User: The target is thiamine-phosphate kinase from Actinomycetes, possibly a single domain of it: MTVTVLGTLAGRAPVLRSGAREGDVVAVAGRLGTAAAGLSLLEHGPRYGQLGAALRGVVQSHCRPVPPLAAGPLAARSGASALMDLSDGLLRDGDRMGRASGVVLDLDESALGAYATLLAEPAVLLGADALAWVLGGGEDHGLLATFPSTSQLPDGFTAIGSVVPPAGGPGGVAVAGRPAQPSGWDHFAR

The starting design is a 64-residue minibinder: MVTFHADVYNGYLHFRGDDDPYHLDGDDYIVIIHDDDPDSPYTVDEVVAMVRRQFPKAKIIVIR

This is the structural model for those sequences.
């Protein structure tokens, strides 16, 4: 089944996936890894009725995602250089943006750790690696964007890295300067 | 008028290509669902529900 969406630009230029430039700030709107944590709770955790309210909320993030719909147009009005949705996981989607732009999105390990800390409760309960959910977990339906400077970040966006040269490669994603393998969809397609 | 193409998987519309609709302010989206894949794991009603989550104000047209 295929879907086509038609809309108008209302006189604005489009914000493409391929617009990221060296020196841009990488930022995200919405949650990271929460949908993957919710799926893990459903598959490996106590019954839903036995979960406390916070963990039920994490499960709800997987079952009924609420994308930050206002953040996309706000990013465009604030001068975002690139924009896409986060659906297949931060590394996989970051790799797509980096390749499309011919740059590397270099993610800040400290910023990613802050997101992993928000997932500590389900991670401790399940004995899981919260950072793995942040990096590779899909279906959060947040937004990944780049901006020319940190002063342009609108409300709802958190800086998580910077755009760096591709060093002779096709572009992609790195964490703390180390190239990262995309994780996510291709193993589920089997 | 601009056009965006999506694949339907994992209960969500995933846009292909270099451009996504998410930067647009417009309330006047038209979403066309092509119900022409007998191997689809989703019913039309399930895809309509996805569209309502991602484009709450869109006009939806189903082509069979």

Where do they meet?

Advisor: The binder's first and third strands flank the target's N-terminal strand, pairing with its backbone between T2 and G7. A binder loop, G17 to D25, lies across target L9, P14, V15 and L16 and forms salt bridges with target R12, R17 and R77. All structures and binding outcomes here are computed predictions, untested by experiment.

User: What does Y12K do in the binder's second strand?

Advisor: Binder Y12 rests against target H141. The substitution is predicted to strengthen binding and is carried forward. K12 forms a salt bridge with target D88, so a positive charge probably suits this acidic spot better than an aromatic ring does.

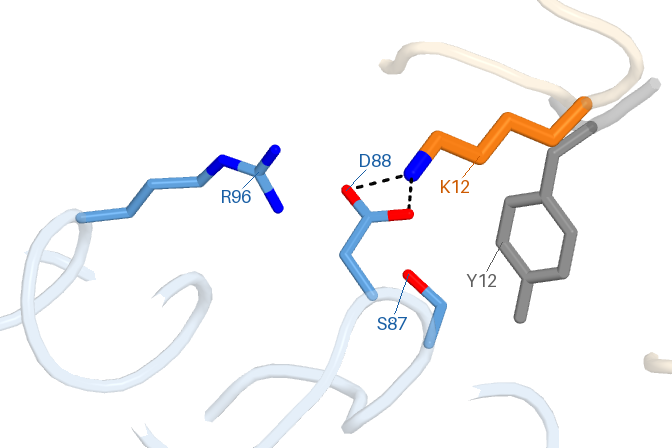
Binder Y12K near target S87, D88 and R96, with the old binder overlaid on the new pose, the old side chain gray, the new one orange and target residues blue. Throughout, dashed lines are the polar contacts of just the one model drawn; a bond that most other predictions lack is treated as absent in the text.

User: What about A6Y in the first strand?

Advisor: Binder A6 pairs with the backbone of target V3. Tyrosine is predicted to be very harmful and is dropped. The variant cannot be placed reliably on the target, perhaps because a large ring has no room beside the paired strands.

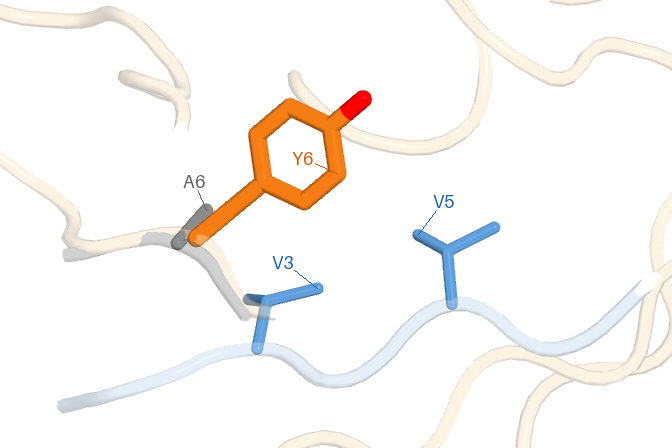
Binder A6Y, overlaid on the earlier design's pose, near target V3 and V5.

User: How do F4M and D25W fare together?

Advisor: Binder F4, in the first strand, pairs with target V5. In the loop, D25 bonds to target T8's backbone, touches A10 and forms salt bridges with R12 and R77. The pair is predicted to weaken binding greatly, and neither stays. No dependable pose emerges. Losing the negative charge is a plausible cause, but F4M may contribute.

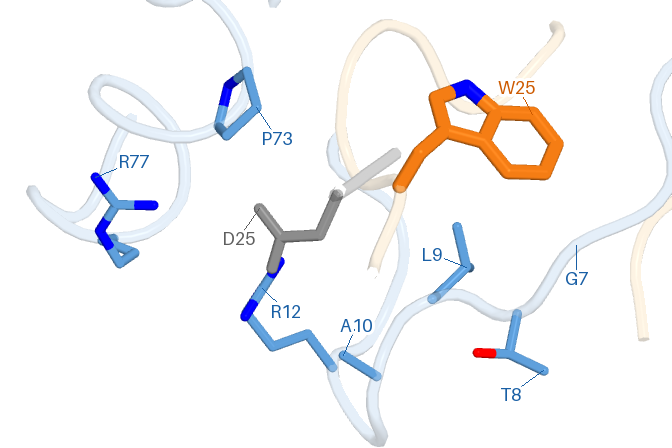
Binder D25W near target T8, A10, R12 and R77.

User: And A6Q with L24F?

Advisor: Binder A6 pairs with target V3, while loop residue L24 lies against target G7, T8 and L9. This variant is predicted to be very harmful and is discarded. Its placement is uncertain. Both side chains grow, so either might crowd the target's strand.

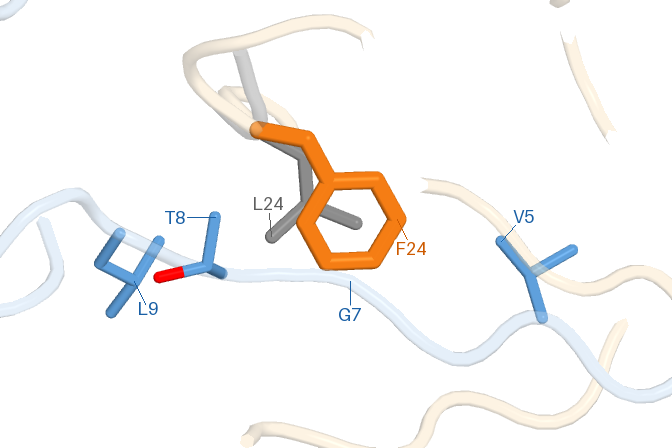
Binder L24F near target V5, G7, T8 and L9.

User: What if A6Q comes with D20G?

Advisor: Binder A6 again starts out paired with target V3, and loop residue D20 has a salt bridge to target R17. Predicted binding is much weaker, with no trustworthy pose, so both are left behind. Every variant enlarging A6 fares this way, suggesting tight space, though glutamine's effect is not isolated from its partners'.

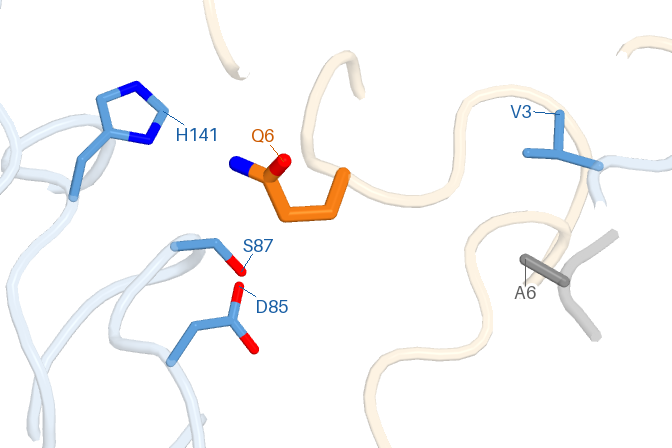
Binder A6Q, overlaid on the earlier design's pose, near target V3, D85, S87 and H141.

User: What happens with H23Q in the loop?

Advisor: Binder H23 touches target L9, P14 and V15. Its side chain hydrogen-bonds to V15's backbone, and its own backbone to target R12. Glutamine is predicted to be helpful and joins the best design so far. Q23 makes the same contacts, so they don't explain the gain; a flexible amide may simply fit more comfortably.

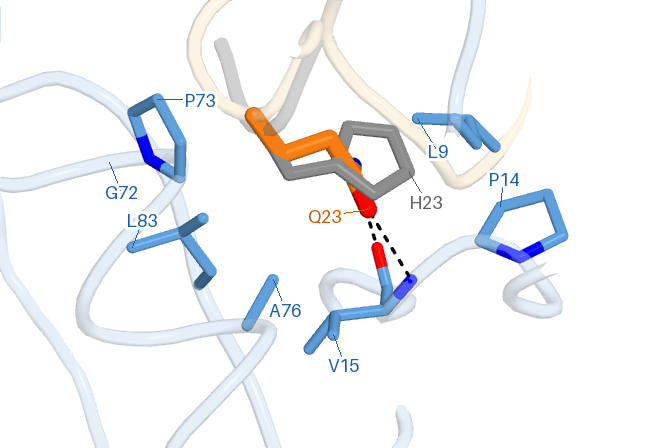
Binder H23Q near target L9, P14, V15 and L83.

User: How about H5T plus F15Y?

Advisor: In the first strand, binder H5 touches and hydrogen-bonds to target T4. In the second, F15 contacts target V5 and bonds through its backbone to target R17. Together the substitutions are predicted to strengthen binding, and both are kept. T5 only grazes target V3 and T4, while Y15 retains F15's contacts. That offers no clear explanation, and neither can be credited alone.

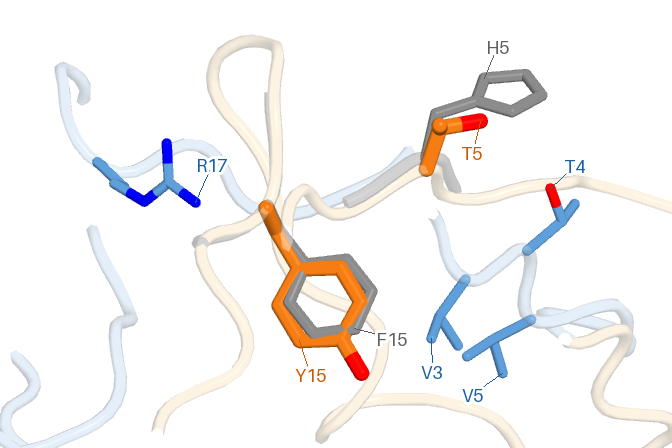
Binder F15Y and H5T near target V3, T4, V5 and R17.

User: What does V2L do at the start of the first strand?

Advisor: Binder V2 pairs with target G7 and leans on target L9. Leucine is predicted to weaken binding sharply and is not adopted. L2 keeps both contacts, while binder R53 loses touch with target P65. The longer side chain may shift the binder, but the contacts hardly account for so large a drop.

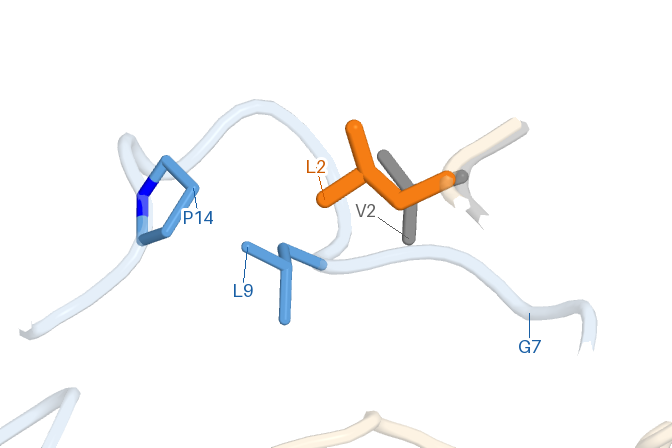
Binder V2L near target G7, L9 and P14.

User: And D25E?

Advisor: Binder D25 meets target T8's backbone and A10, and bridges to R12 and R77. This substitution is predicted to be helpful, so it stays. E25 preserves the backbone bond and salt bridges and now also lies against target R12. Its extra methylene probably gives the same charge a better reach.

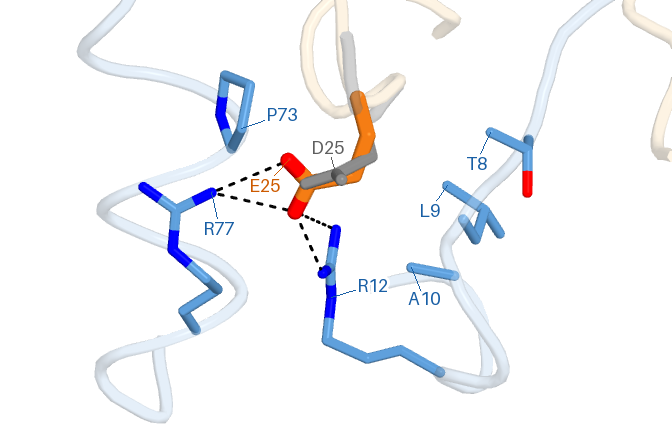
Binder D25E near target T8, A10, R12 and R77.

User: What about its neighbor, L24M?

Advisor: Binder L24 lines target G7, T8 and L9. Methionine is predicted to be harmless but no improvement, so the best design so far keeps leucine. M24 touches target V5 and G7, apparently trading one set of contacts for a comparable one.

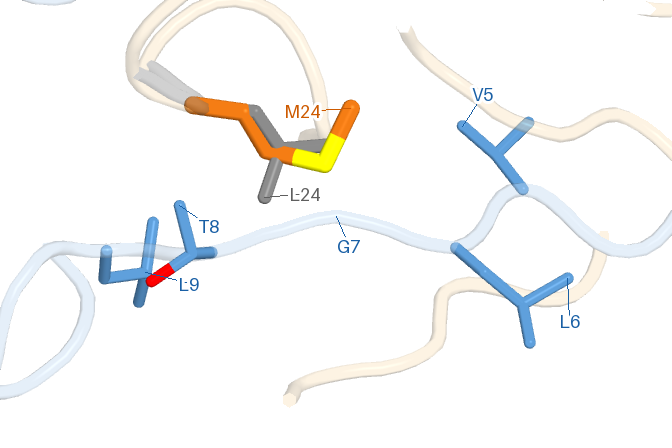
Binder L24M near target V5, G7, T8 and L9.

User: How does V2A with D19A turn out?

Advisor: Binder V2 contacts target G7 and L9; loop residue D19 touches target P14 and L16 and bonds through its backbone to R17. Stronger binding is predicted, and both are carried forward. A2 retains valine's contacts, whereas A19 only skims target P14 through R17. A preference for small residues at position 2 would fit the leucine result, but removing a charge beside nonpolar residues could matter too.

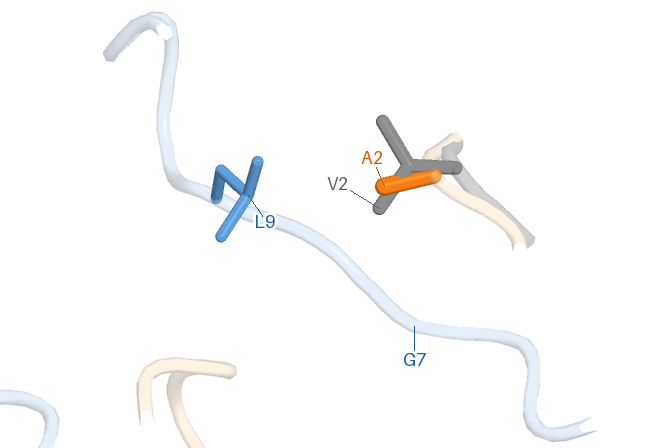
Binder V2A near target G7 and L9.

User: What comes of F4L with L24F?

Advisor: Binder F4 pairs with target V5, and L24 sits along target G7 to L9. The combination is predicted to be harmful and is set aside. L4 keeps the pairing, and F24 touches target V5, L6, G7 and L9, but binder Y15 and D18 lose hydrogen bonds to target R17 and S18. The bulkier ring may displace the loop, or removing F4's ring may loosen the binder's packing.

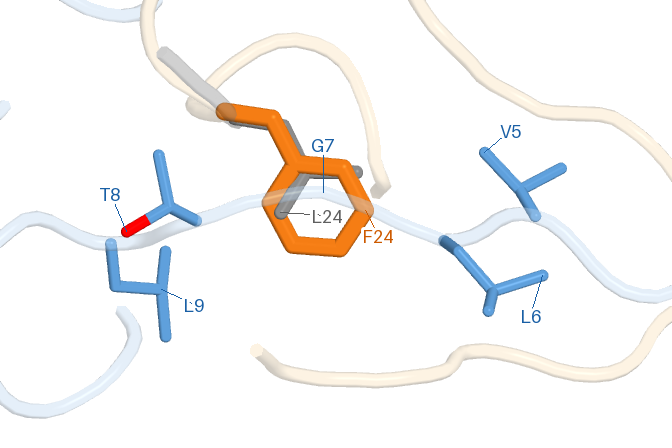
Binder L24F beside target V5 through L9.

User: And Y29P, just before the third strand?

Advisor: Binder Y29 makes only glancing contact with target L6. Predicted binding is about unchanged, and tyrosine stays. P29 reaches target V5, while binder E25 no longer lies against target R12. The tyrosine ring seems to contribute little to the interface.

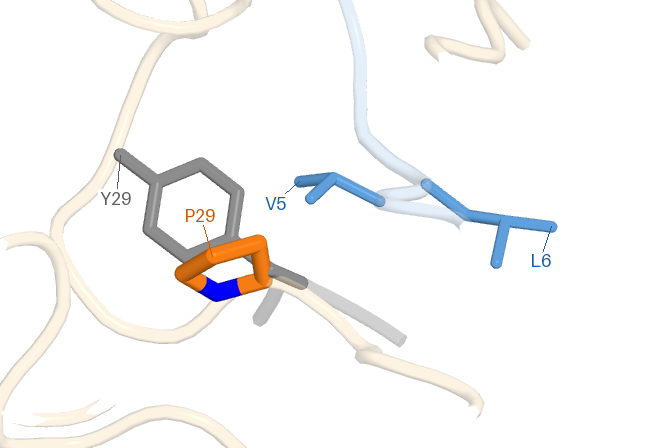
Binder Y29P near target V5 and L6.

User: What about E25M together with D37N?

Advisor: Binder E25 bonds to target T8's backbone and bridges to R12 and R77; D37, in a later loop, hydrogen-bonds to target M1's backbone. The variant is predicted to weaken binding and is dropped. M25 keeps the backbone bond and touches target L9, P73 and R77, but the salt bridges vanish, as does the hydrogen bond at position 37. Nonpolar contact probably fails to repay these losses, whose separate effects are unknown.

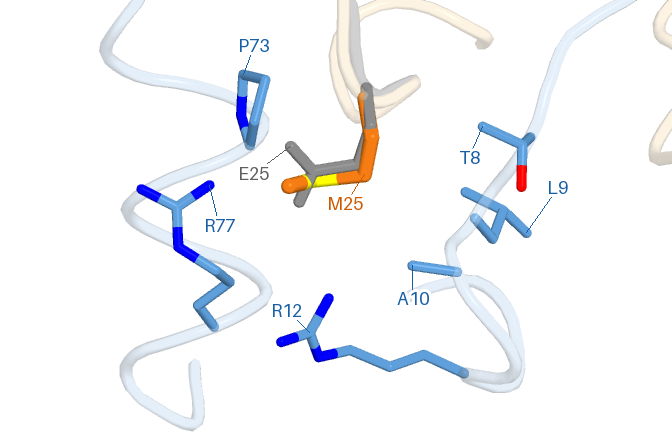
Binder E25M near target L9, R12, P73 and R77.

User: How do Q23Y and I33N fare?

Advisor: Binder Q23 nestles among target L9, P14, V15 and L83, hydrogen-bonding to V15's backbone. I33, in the third strand, brushes target M1 to V3. The pair is predicted to be very harmful, and neither is kept. Y23 additionally reaches target G72 and A76 but loses the hydrogen bond, while N33 has little target contact. The lost bond may be responsible, though a polar residue at 33 could also unsettle the binder's fold.

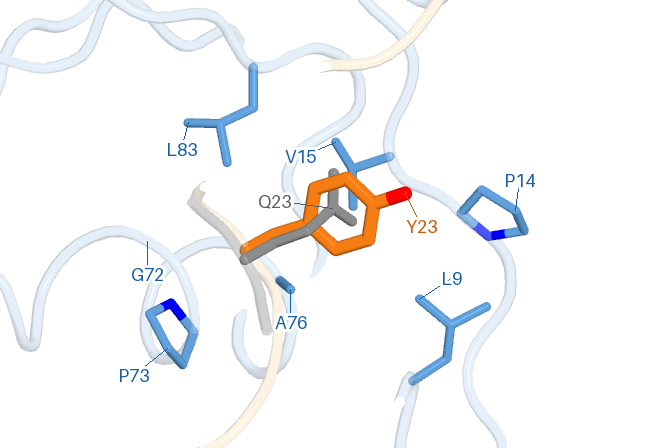
Binder Q23Y near target V15, G72, A76 and L83.

User: And Q23L alone?

Advisor: Binder Q23 starts in the same pocket, bonded to target V15. Leucine is predicted to weaken binding greatly, so glutamine remains. L23 still touches target P14, V15 and L83 but loses L9 and the hydrogen bond. Histidine and glutamine both make that bond, which suggests this largely nonpolar pocket needs a well-placed polar group.

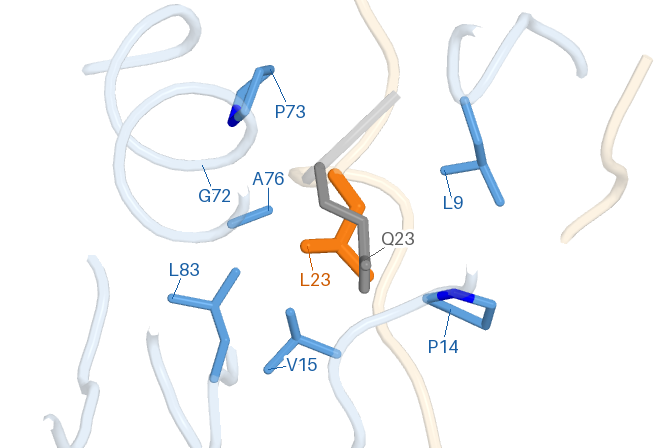
Binder Q23L near target L9, P14, V15 and L83.

User: What does V8K do in the first strand?

Advisor: Binder V8 both pairs with target M1's backbone and rests against that residue. Lysine is predicted to be harmful and is not retained. K8 keeps only the backbone bond, probably because a charged side chain is a poorer partner for methionine.

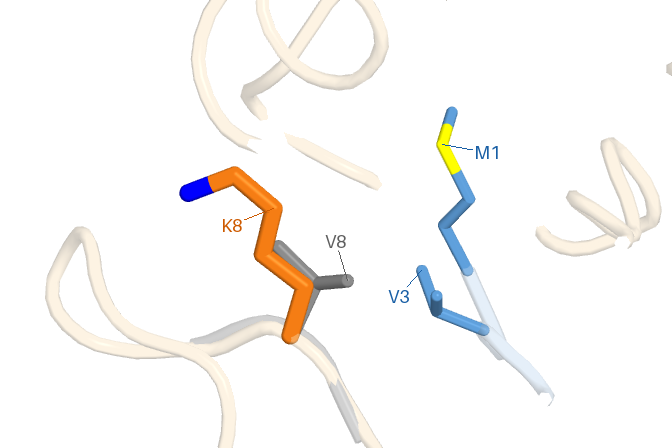
Binder V8K near target M1 and V3.

User: What about T5N with Y15D?

Advisor: Binder T5 grazes target V3 and T4, while Y15 covers target V5 and bonds through its backbone to R17. Much weaker binding is predicted, and both are discarded. N5 gains a hydrogen bond to target T4, but D15 loses tyrosine's contacts and sits near target D85. Charge repulsion and lost aromatic packing are likely causes, although T5N cannot be excluded.

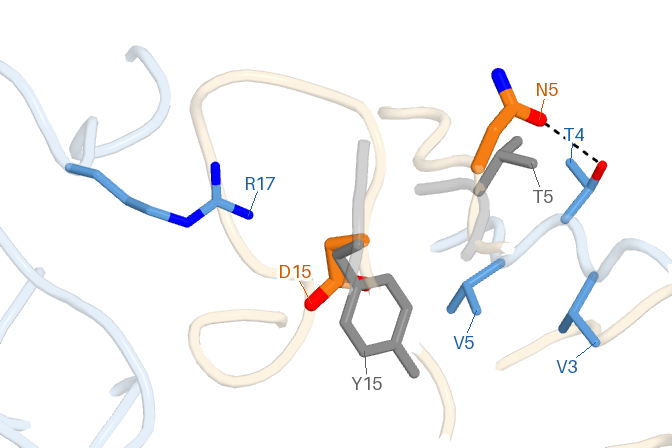
Binder Y15D and T5N near target V3, T4, V5 and R17.

User: Which design comes out best overall?

Advisor: It carries V2A, H5T, Y12K, F15Y, D19A, H23Q and D25E: MATFTADVYNGKLHYRGDADPYQLEGDDYIVIIHDDDPDSPYTVDEVVAMVRRQFPKAKIIVIR

It is predicted to bind far better than the starting design, with a confidently modelled interface.

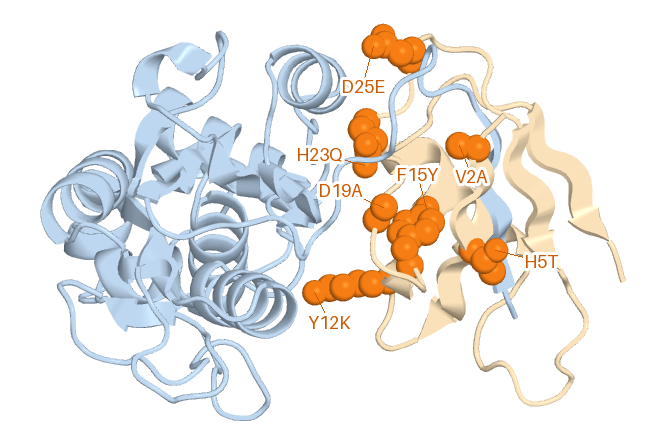
The whole final complex, with the target pale blue, the binder pale orange and side chains that differ from the start as orange spheres.

User: What does this target want from a binder?

Advisor: The predictions favor backbone pairing along both edges of the target's N-terminal strand, through binder positions 2, 4, 6 and 8 on one side and 30, 32 and 34 on the other. They favor small side chains at 2 and 6, nonpolar valine at 8, an aromatic ring at 15 over target V5, and leucine or methionine at 24.

Around that core, they favor lysine at 12 facing target D88 and E139, glutamine at 23 bonding to target V15's backbone, and glutamate at 25 facing target R12 and R77. Binder D18 and D20 hold the loop against target R17 and S18.

The predictions argue against leucine at 2 or 23, bulk at 6 and lysine at 8. Less certainly, because these substitutions come paired with others, they also argue against an acid at 15, phenylalanine at 24 and removing the negative charge at 25.